The binder covers an exposed strand of its target, a cupin type-2 domain-containing protein from Mycoplasmopsis gallinarum, together with a hydrophobic patch beside a neighbouring helix and a cluster of charged side chains.

The target sequence is: MKNLEVHNLHKIVKKISKNQEINYLVTKKDDFELELIFSNHAKTTWLTDKRYEYVFLIKGKAEIETENKQKIKLKSGDFFLIKPNLKHQVVKTSKKVIWIAIYHN

The starting design, an 85-residue minibinder, is: MSEESRERLKGLIRAMLASGPHQLKPRDFRDEEAYKKELAYDKKNHPKVARNYEKIASFLREQFPDPDERSEAVNAALLEVLLED

The predicted pose of the binder on its target:
Amino acid sequence: MKNLEVHNLHKIVKKISKNQEINYLVTKKDDFELELIFSNHAKTTWLTDKRYEYVFLIKGKAEIETENKQKIKLKSGDFFLIKPNLKHQVVKTSKKVIWIAIYHN
Amino acid sequence: MSEESRERLKGLIRAMLASGPHQLKPRDFRDEEAYKKELAYDKKNHPKVARNYEKIASFLREQFPDPDERSEAVNAALLEVLLED
Repeated sequence: MKNLEVHNLHKIVKKISKNQEINYLVTKKDDFELELIFSNHAKTTWLTDKRYEYVFLIKGKAEIETENKQKIKLKSGDFFLIKPNLKHQVVKTSKKVIWIAIYHN
Repeated sequence: MSEESRERLKGLIRAMLASGPHQLKPRDFRDEEAYKKELAYDKKNHPKVARNYEKIASFLREQFPDPDERSEAVNAALLEVLLED
């Protein structure tokens, strides 16, 4: 039997402990990947990817630094493209941050 | 994956999430280079997290020969853990 399963991002993010970030893979195809990312006062390692990454900040605030020393303060509703191989780091987030990330080749 | 394996994996995920700061990314379990990079960071900065991360990886390698199945299994179990009331 095929059913519509509905989940709520705001309920999920409430379960994310301080200093954690969790990625959930919604779907992956050969040339496309969609992730939900939940963060709570998080700091990531330096990140890079060979693909194009579109990032949408749905809830909360964050700060990102790039390898070129660019520092970017983000708020709910902001979105941006990370071009292939651009190294970046999430320096910090507020609590209960929700990101959507879309990757394509 | 059997119900027993799923419950075991969920237990390992809960233990890892309880052990400290971490980025948990199911896709790391299908990409050995990404896994090694994350593990090296965890070993240096959060040893308890690193131990639990290795336990998850070891369990997945034992249960699933196919790296894509490992990532899918972690992803499914993670969602169940996140939806628990």

All structures and binding effects described here come from computation rather than experiment. At the outset, binder residues 22 to 24 pair with the target strand at E21 and N23. The binder's last helix lies against target I12, I22, Y24 and L25, while binder R27 reaches target E33 and E35. Mutations are always in the binder, and each variant is made from and compared with the current lead, initially the starting design.

The first variant, P21→Y with H22→S, is predicted to boost binding. Proline only rests against target N19, whereas tyrosine also hydrogen-bonds to it, including through the backbone, where proline has no amide hydrogen to offer. Serine preserves the strand pairing and adds a hydrogen bond to target Q20. Either may help, and both are carried forward.

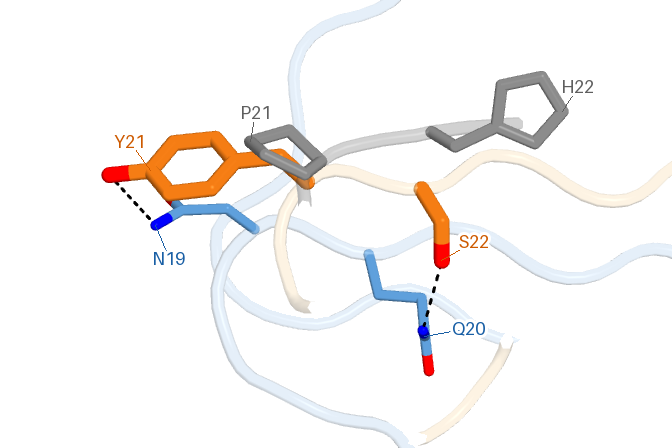
P21→Y and H22→S beside target N19 and Q20, with old side chains gray, new ones orange and target residues blue. Dashes in these pictures mark polar contacts in a single prediction; the text follows the consensus of the predictions, so the two can differ.

Combining Y21→P with Q23→M is expected to give a stronger binder. Methionine exchanges glutamine's hydrogen bond to the target K43 backbone for packing against target E21, while the restored proline gives up tyrosine's hydrogen bonds. Those bonds therefore seem dispensable, at least with methionine present. The current lead now has P21, S22 and M23.

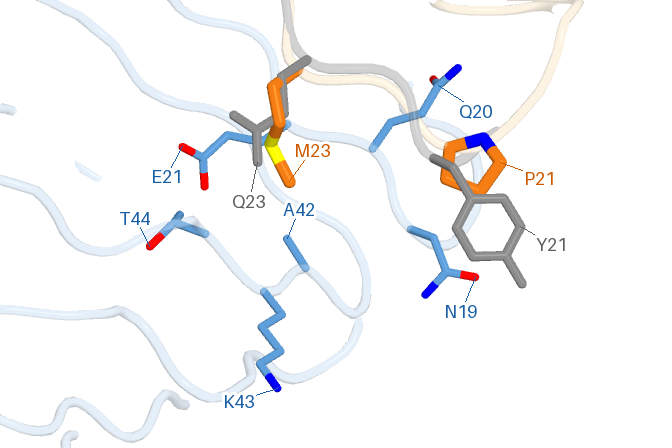
Y21→P and Q23→M near target N19, E21 and K43.

With L24→V and L82→E, the design is far less likely to bind, by the model. No reliable arrangement of the complex emerges, so only the old contacts offer clues. Binder L24 pairs with the target strand, and binder L82 lies against target I12 and I22, where a carboxylate would probably be costly to bury.

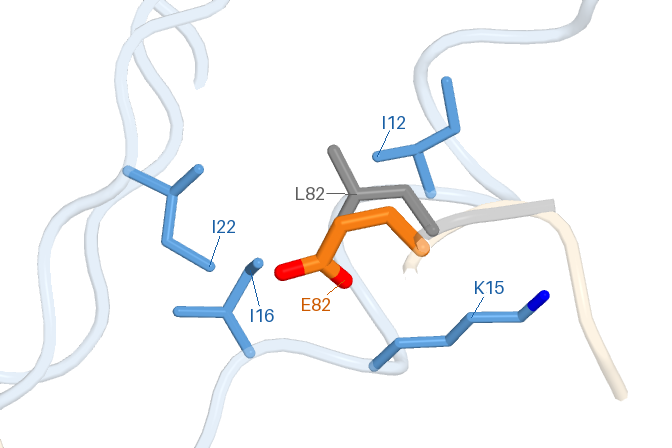
L82→E, overlaid on the earlier design's pose, with target I12, K15, I16 and I22.

G20→H together with N75→V is predicted to diminish binding sharply, and the binder's placement becomes uncertain. Glycine makes a backbone hydrogen bond with target Q20 from a loop that may need its flexibility. Asparagine bonds to the backbone of target L25, which a valine side chain cannot do.

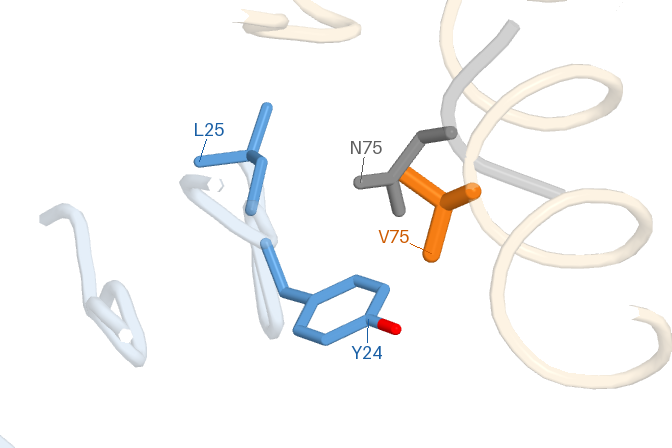
N75→V beside target Y24 and L25.

The variant carrying R27→A and R30→N is expected to be a weaker binder. Alanine loses arginine's salt bridges to target E35 and D49 and its hydrogen bond to target Y103. Asparagine loses the bridge to target E33 and only grazes target K28. The arginines' attraction to these acids plausibly outweighs their repulsion by target K28 and R51.

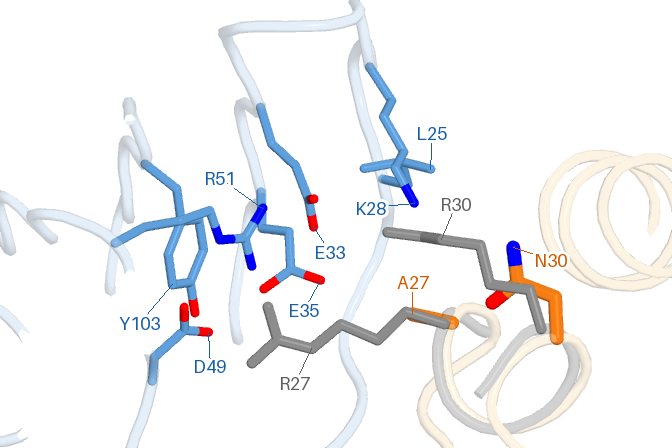
R27→A and R30→N among target K28, E33, E35, D49, R51 and Y103.

Pairing L17→P with Y41→W makes binding much less likely in the model. Tryptophan sits against target T45 as tyrosine does, but proline loses leucine's contacts with target Q20 and I22, and nearby binder residues let go of target N19 and Q20. Proline may distort the first helix and the loop after it.

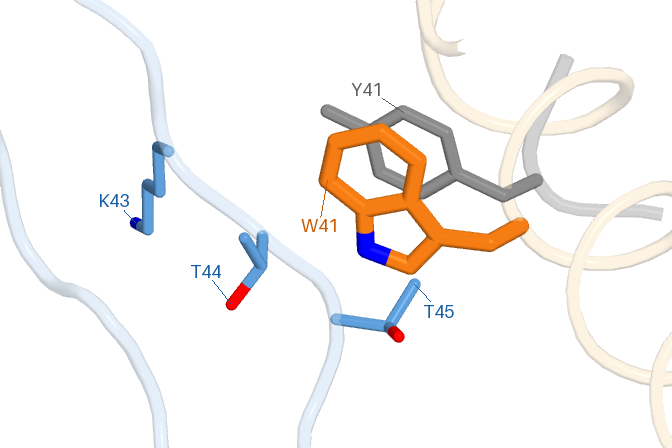
Y41→W beside target K43, T44 and T45.

For N75→Q with L82→I, the prediction is a much weaker binder. Although both mutations are conservative, the complex cannot be modelled with confidence. A longer amide may miss the backbone of target L25, and a β-branched side chain may fit target I12 and I22 less well than leucine.

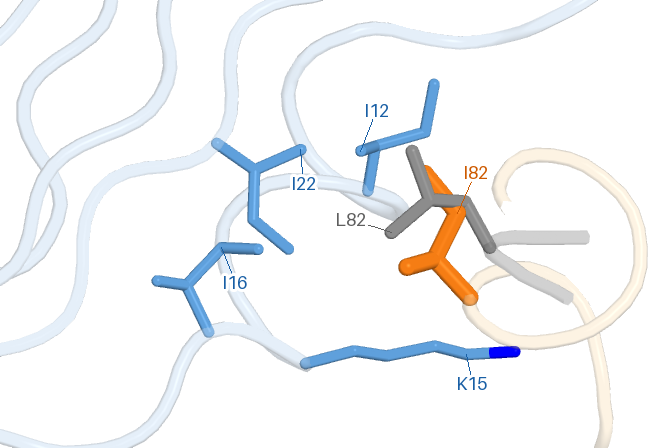
L82→I with target I12, K15, I16 and I22.

Y41→E and L78→Q leave predicted binding about the same. Glutamate still touches target T45, and glutamine trades packing on target I22 for a hydrogen bond to the target N23 backbone. That bond may offset the packing lost here and at target H7 and I12. The current lead is retained.

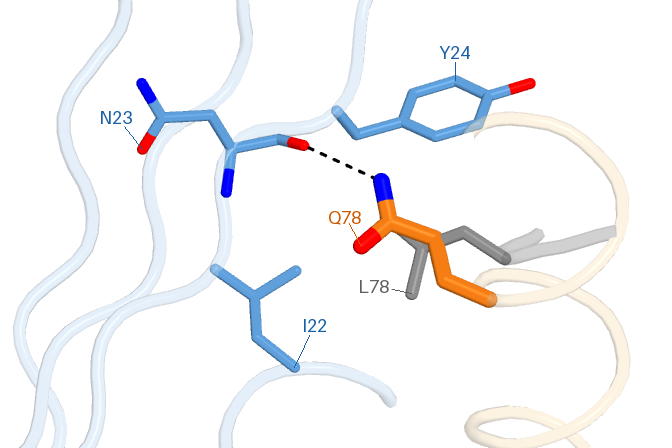
L78→Q beside target I22, N23 and Y24.

Introducing R27→F and L82→Q is predicted to diminish binding greatly. Phenylalanine cannot replace arginine's salt bridges and finds no stable contact. Glutamine keeps the backbone hydrogen bond with target K15 but leaves target I12 and I22 for target Y24. The charged and hydrophobic regions thus both lose contacts, and their shares of the effect cannot be separated.

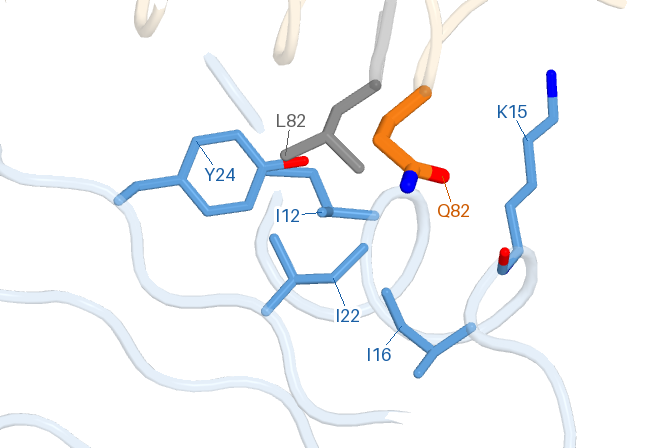
L82→Q with target I12, K15, I22 and Y24.

When P21→I accompanies L82→Q, the model finds binding far less likely and yields no dependable bound structure. Isoleucine replaces the proline resting on target N19, perhaps altering the loop. Position 82 is again polar, consistent with a need for hydrophobic cover over target I12 and I22.

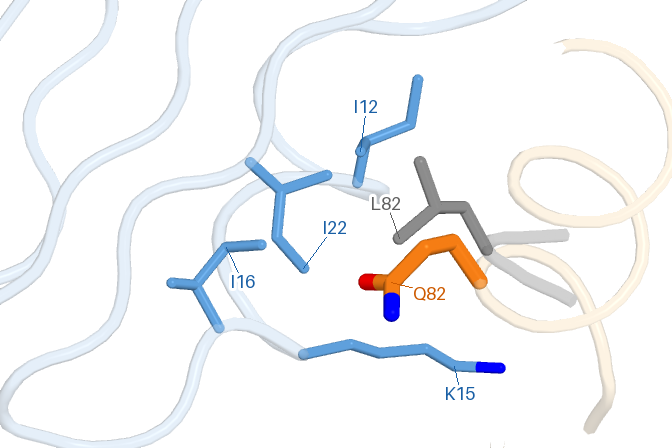
L82→Q near target I12, K15, I16 and I22.

L24→Y with R30→E is expected to produce a weaker binder. Tyrosine keeps the strand pairing and gains contact with target I22, while glutamate forms a salt bridge to target K28 in place of arginine's to target E33. However, binder L82 loses target I22 and binder R27 loses target D49, suggesting that the new contacts come at the expense of more useful ones.

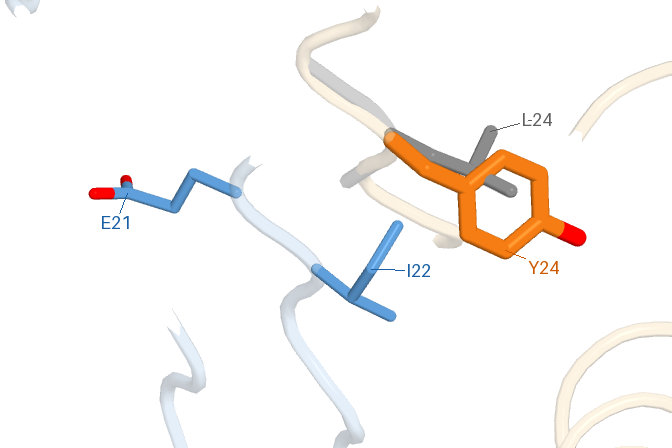
L24→Y beside target E21 and I22.

The mutations L82→F and E84→W are predicted to diminish binding. Phenylalanine lies against target K15, I16 and I22 but no longer against target I12, and tryptophan loses the backbone hydrogen bond with target K15. Binder L17 and R27 also lose contacts. Hydrophobicity alone may therefore be insufficient at position 82.

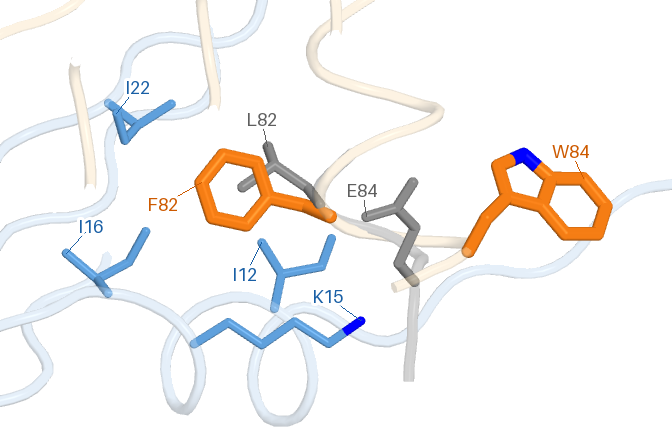
L82→F and E84→W with target I12, K15, I16 and I22.

A variant with L24→H and L79→Y is much less likely to bind, according to the model. Its position on the target is unresolved. In the current lead, these leucines respectively pair with the target strand and lean on target Y24, and bulkier, more polar rings may fit poorly at either site.

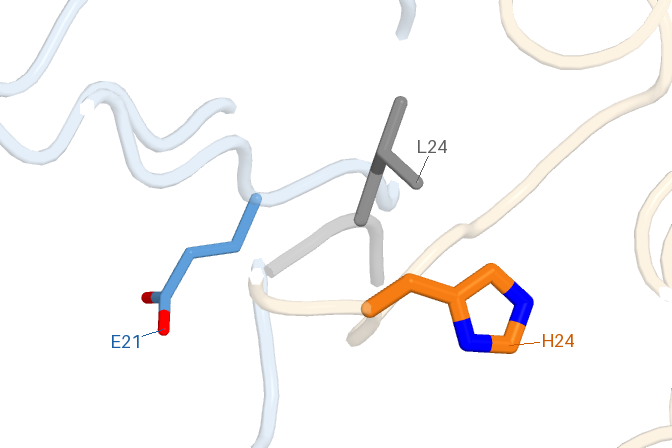
L24→H beside target E21.

E38→Q combined with L83→V is predicted to boost binding. Position 38 has no lasting target contact before or after. Valine loses leucine's backbone hydrogen bond with target K15 but stays against target H7 and I12, and binder L79 now reaches that histidine too. The smaller side chain may let the helix settle, although removing a negative charge could also contribute. Both mutations enter the current lead.

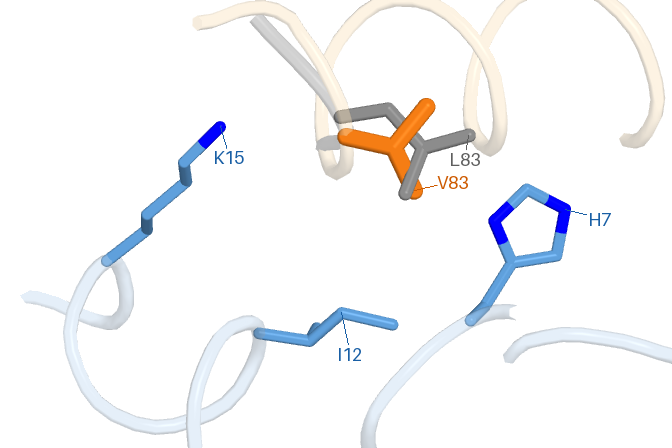
L83→V with target H7, I12 and K15.

With L24→Y and N75→I, a much weaker binder is expected. Tyrosine again keeps the pairing and touches target I22. Isoleucine preserves packing against target Y24 and L25 but loses the hydrogen bond to the latter's backbone, while binder R27 parts from target Y103. This suggests that packing does not replace asparagine's polar contact, though tyrosine may share responsibility.

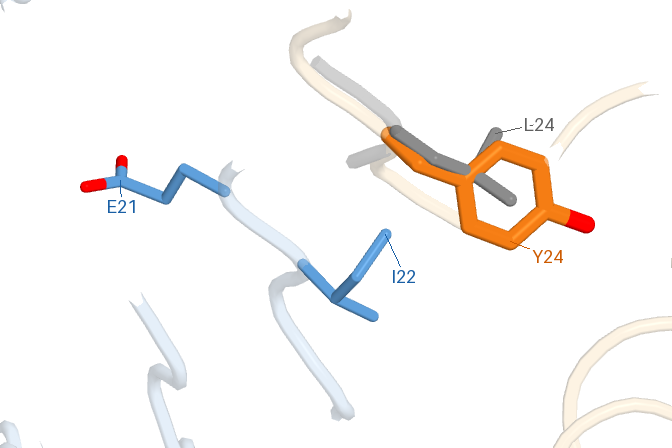
L24→Y near target E21 and I22.

L17→N and K36→E make the design less likely to bind, by the model. Asparagine adds a hydrogen bond to target Q20 but gives up leucine's packing on target I22, apparently a poor exchange. Position 36 makes no persistent contact in either form, although its charge reversal could act at a distance.

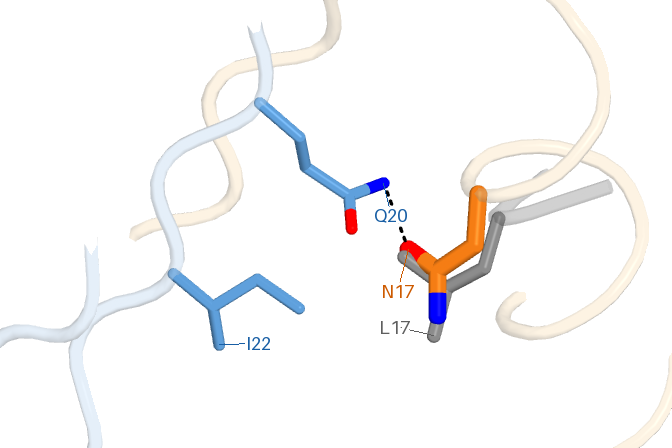
L17→N beside target Q20 and I22.

The combination of L78→I and D85→N is expected to be a stronger binder. Isoleucine only brushes target I22 and N23, whereas leucine packs against the former, and residue 85 remains at the fringe of target K15. The contacts do not explain the gain. This variant becomes the current lead.

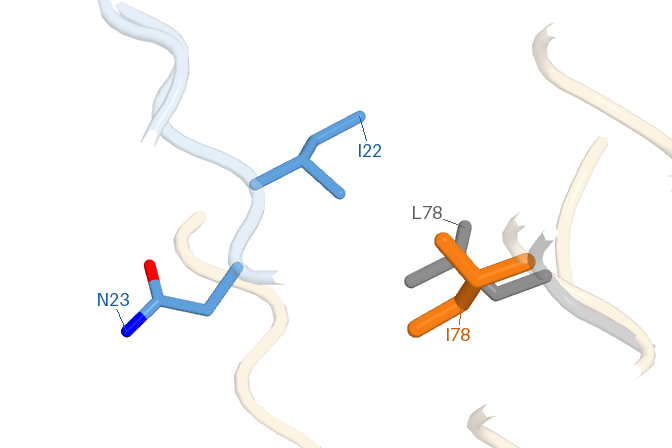
L78→I beside target I22 and N23.

L17→N with I78→L is predicted to diminish binding markedly. Asparagine keeps the backbone hydrogen bond with target Q20 but again loses target I22, which the restored leucine at 78 now contacts. The drop is larger than when L17→N accompanies K36→E, hinting that the reversal at 78 has its own cost.

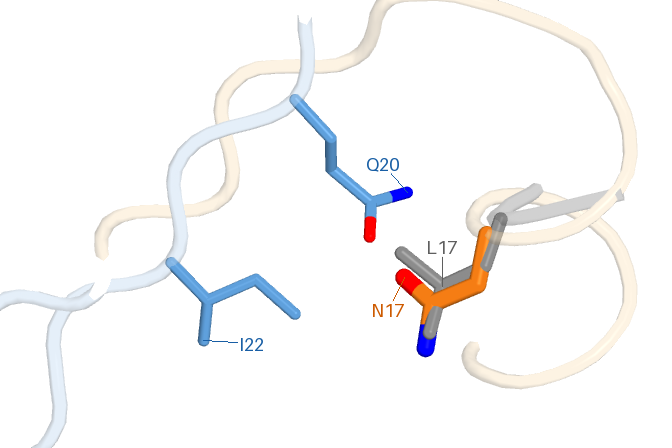
L17→N near target Q20 and I22.

Applying I78→L and V83→L makes binding far less likely in the model. Binder L78 regains target I22, but binder L83 loses target I12 and binder L79 loses target H7. The β-branched pair may seat the helix better as a whole, although neither mutation is tested alone.

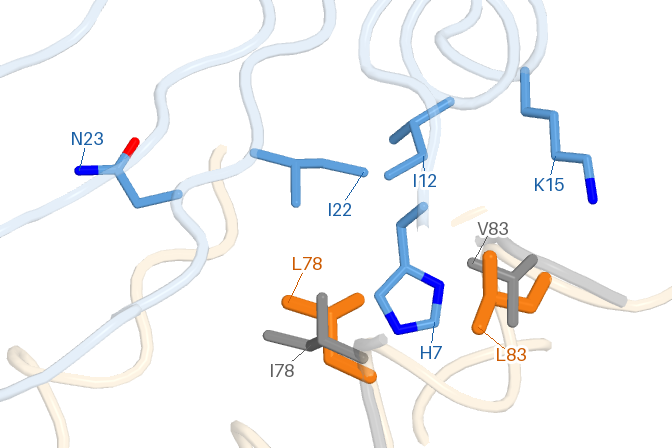
V83→L and I78→L with target H7, I12, K15, I22 and N23.

The best design overall carries H22→S, Q23→M, E38→Q, L78→I, L83→V and D85→N. It is expected to be a much stronger binder than the starting design, and its interface is modelled with confidence.

Its sequence is: MSEESRERLKGLIRAMLASGPSMLKPRDFRDEEAYKKQLAYDKKNHPKVARNYEKIASFLREQFPDPDERSEAVNAAILEVLVEN

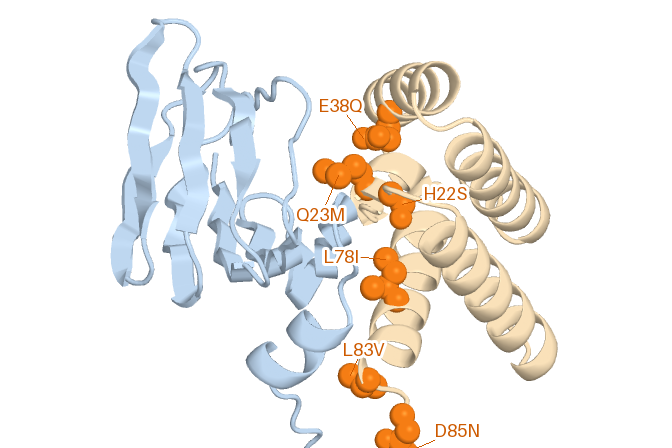
The final complex, with the target pale blue, the binder pale orange and side chains that differ from the start as orange spheres.

Against this target, the predictions favor a short binder strand paired with target E21 and N23, with serine at 22, methionine at 23 and leucine at 24, preceded by a glycine-proline loop. They favor aliphatic cover for the patch around target H7, I12, I22 and Y24, supplied by binder L17, L79, L82 and V83, with isoleucine alongside at 78. The preferred polar anchors are binder N75, bonded to the target L25 backbone, and arginines at 27 and 30, facing the target's acidic cluster. Binder position 41 appears more tolerant.

Because the mutations come in pairs, these preferences are inferences. On that basis, the predictions argue against proline or asparagine at 17, rings at 24, removal of the interface arginines, and replacement of binder N75 or L82, even by close chemical relatives. They also discourage adding a contact at the price of dislodging one of the leucines that carry the interface.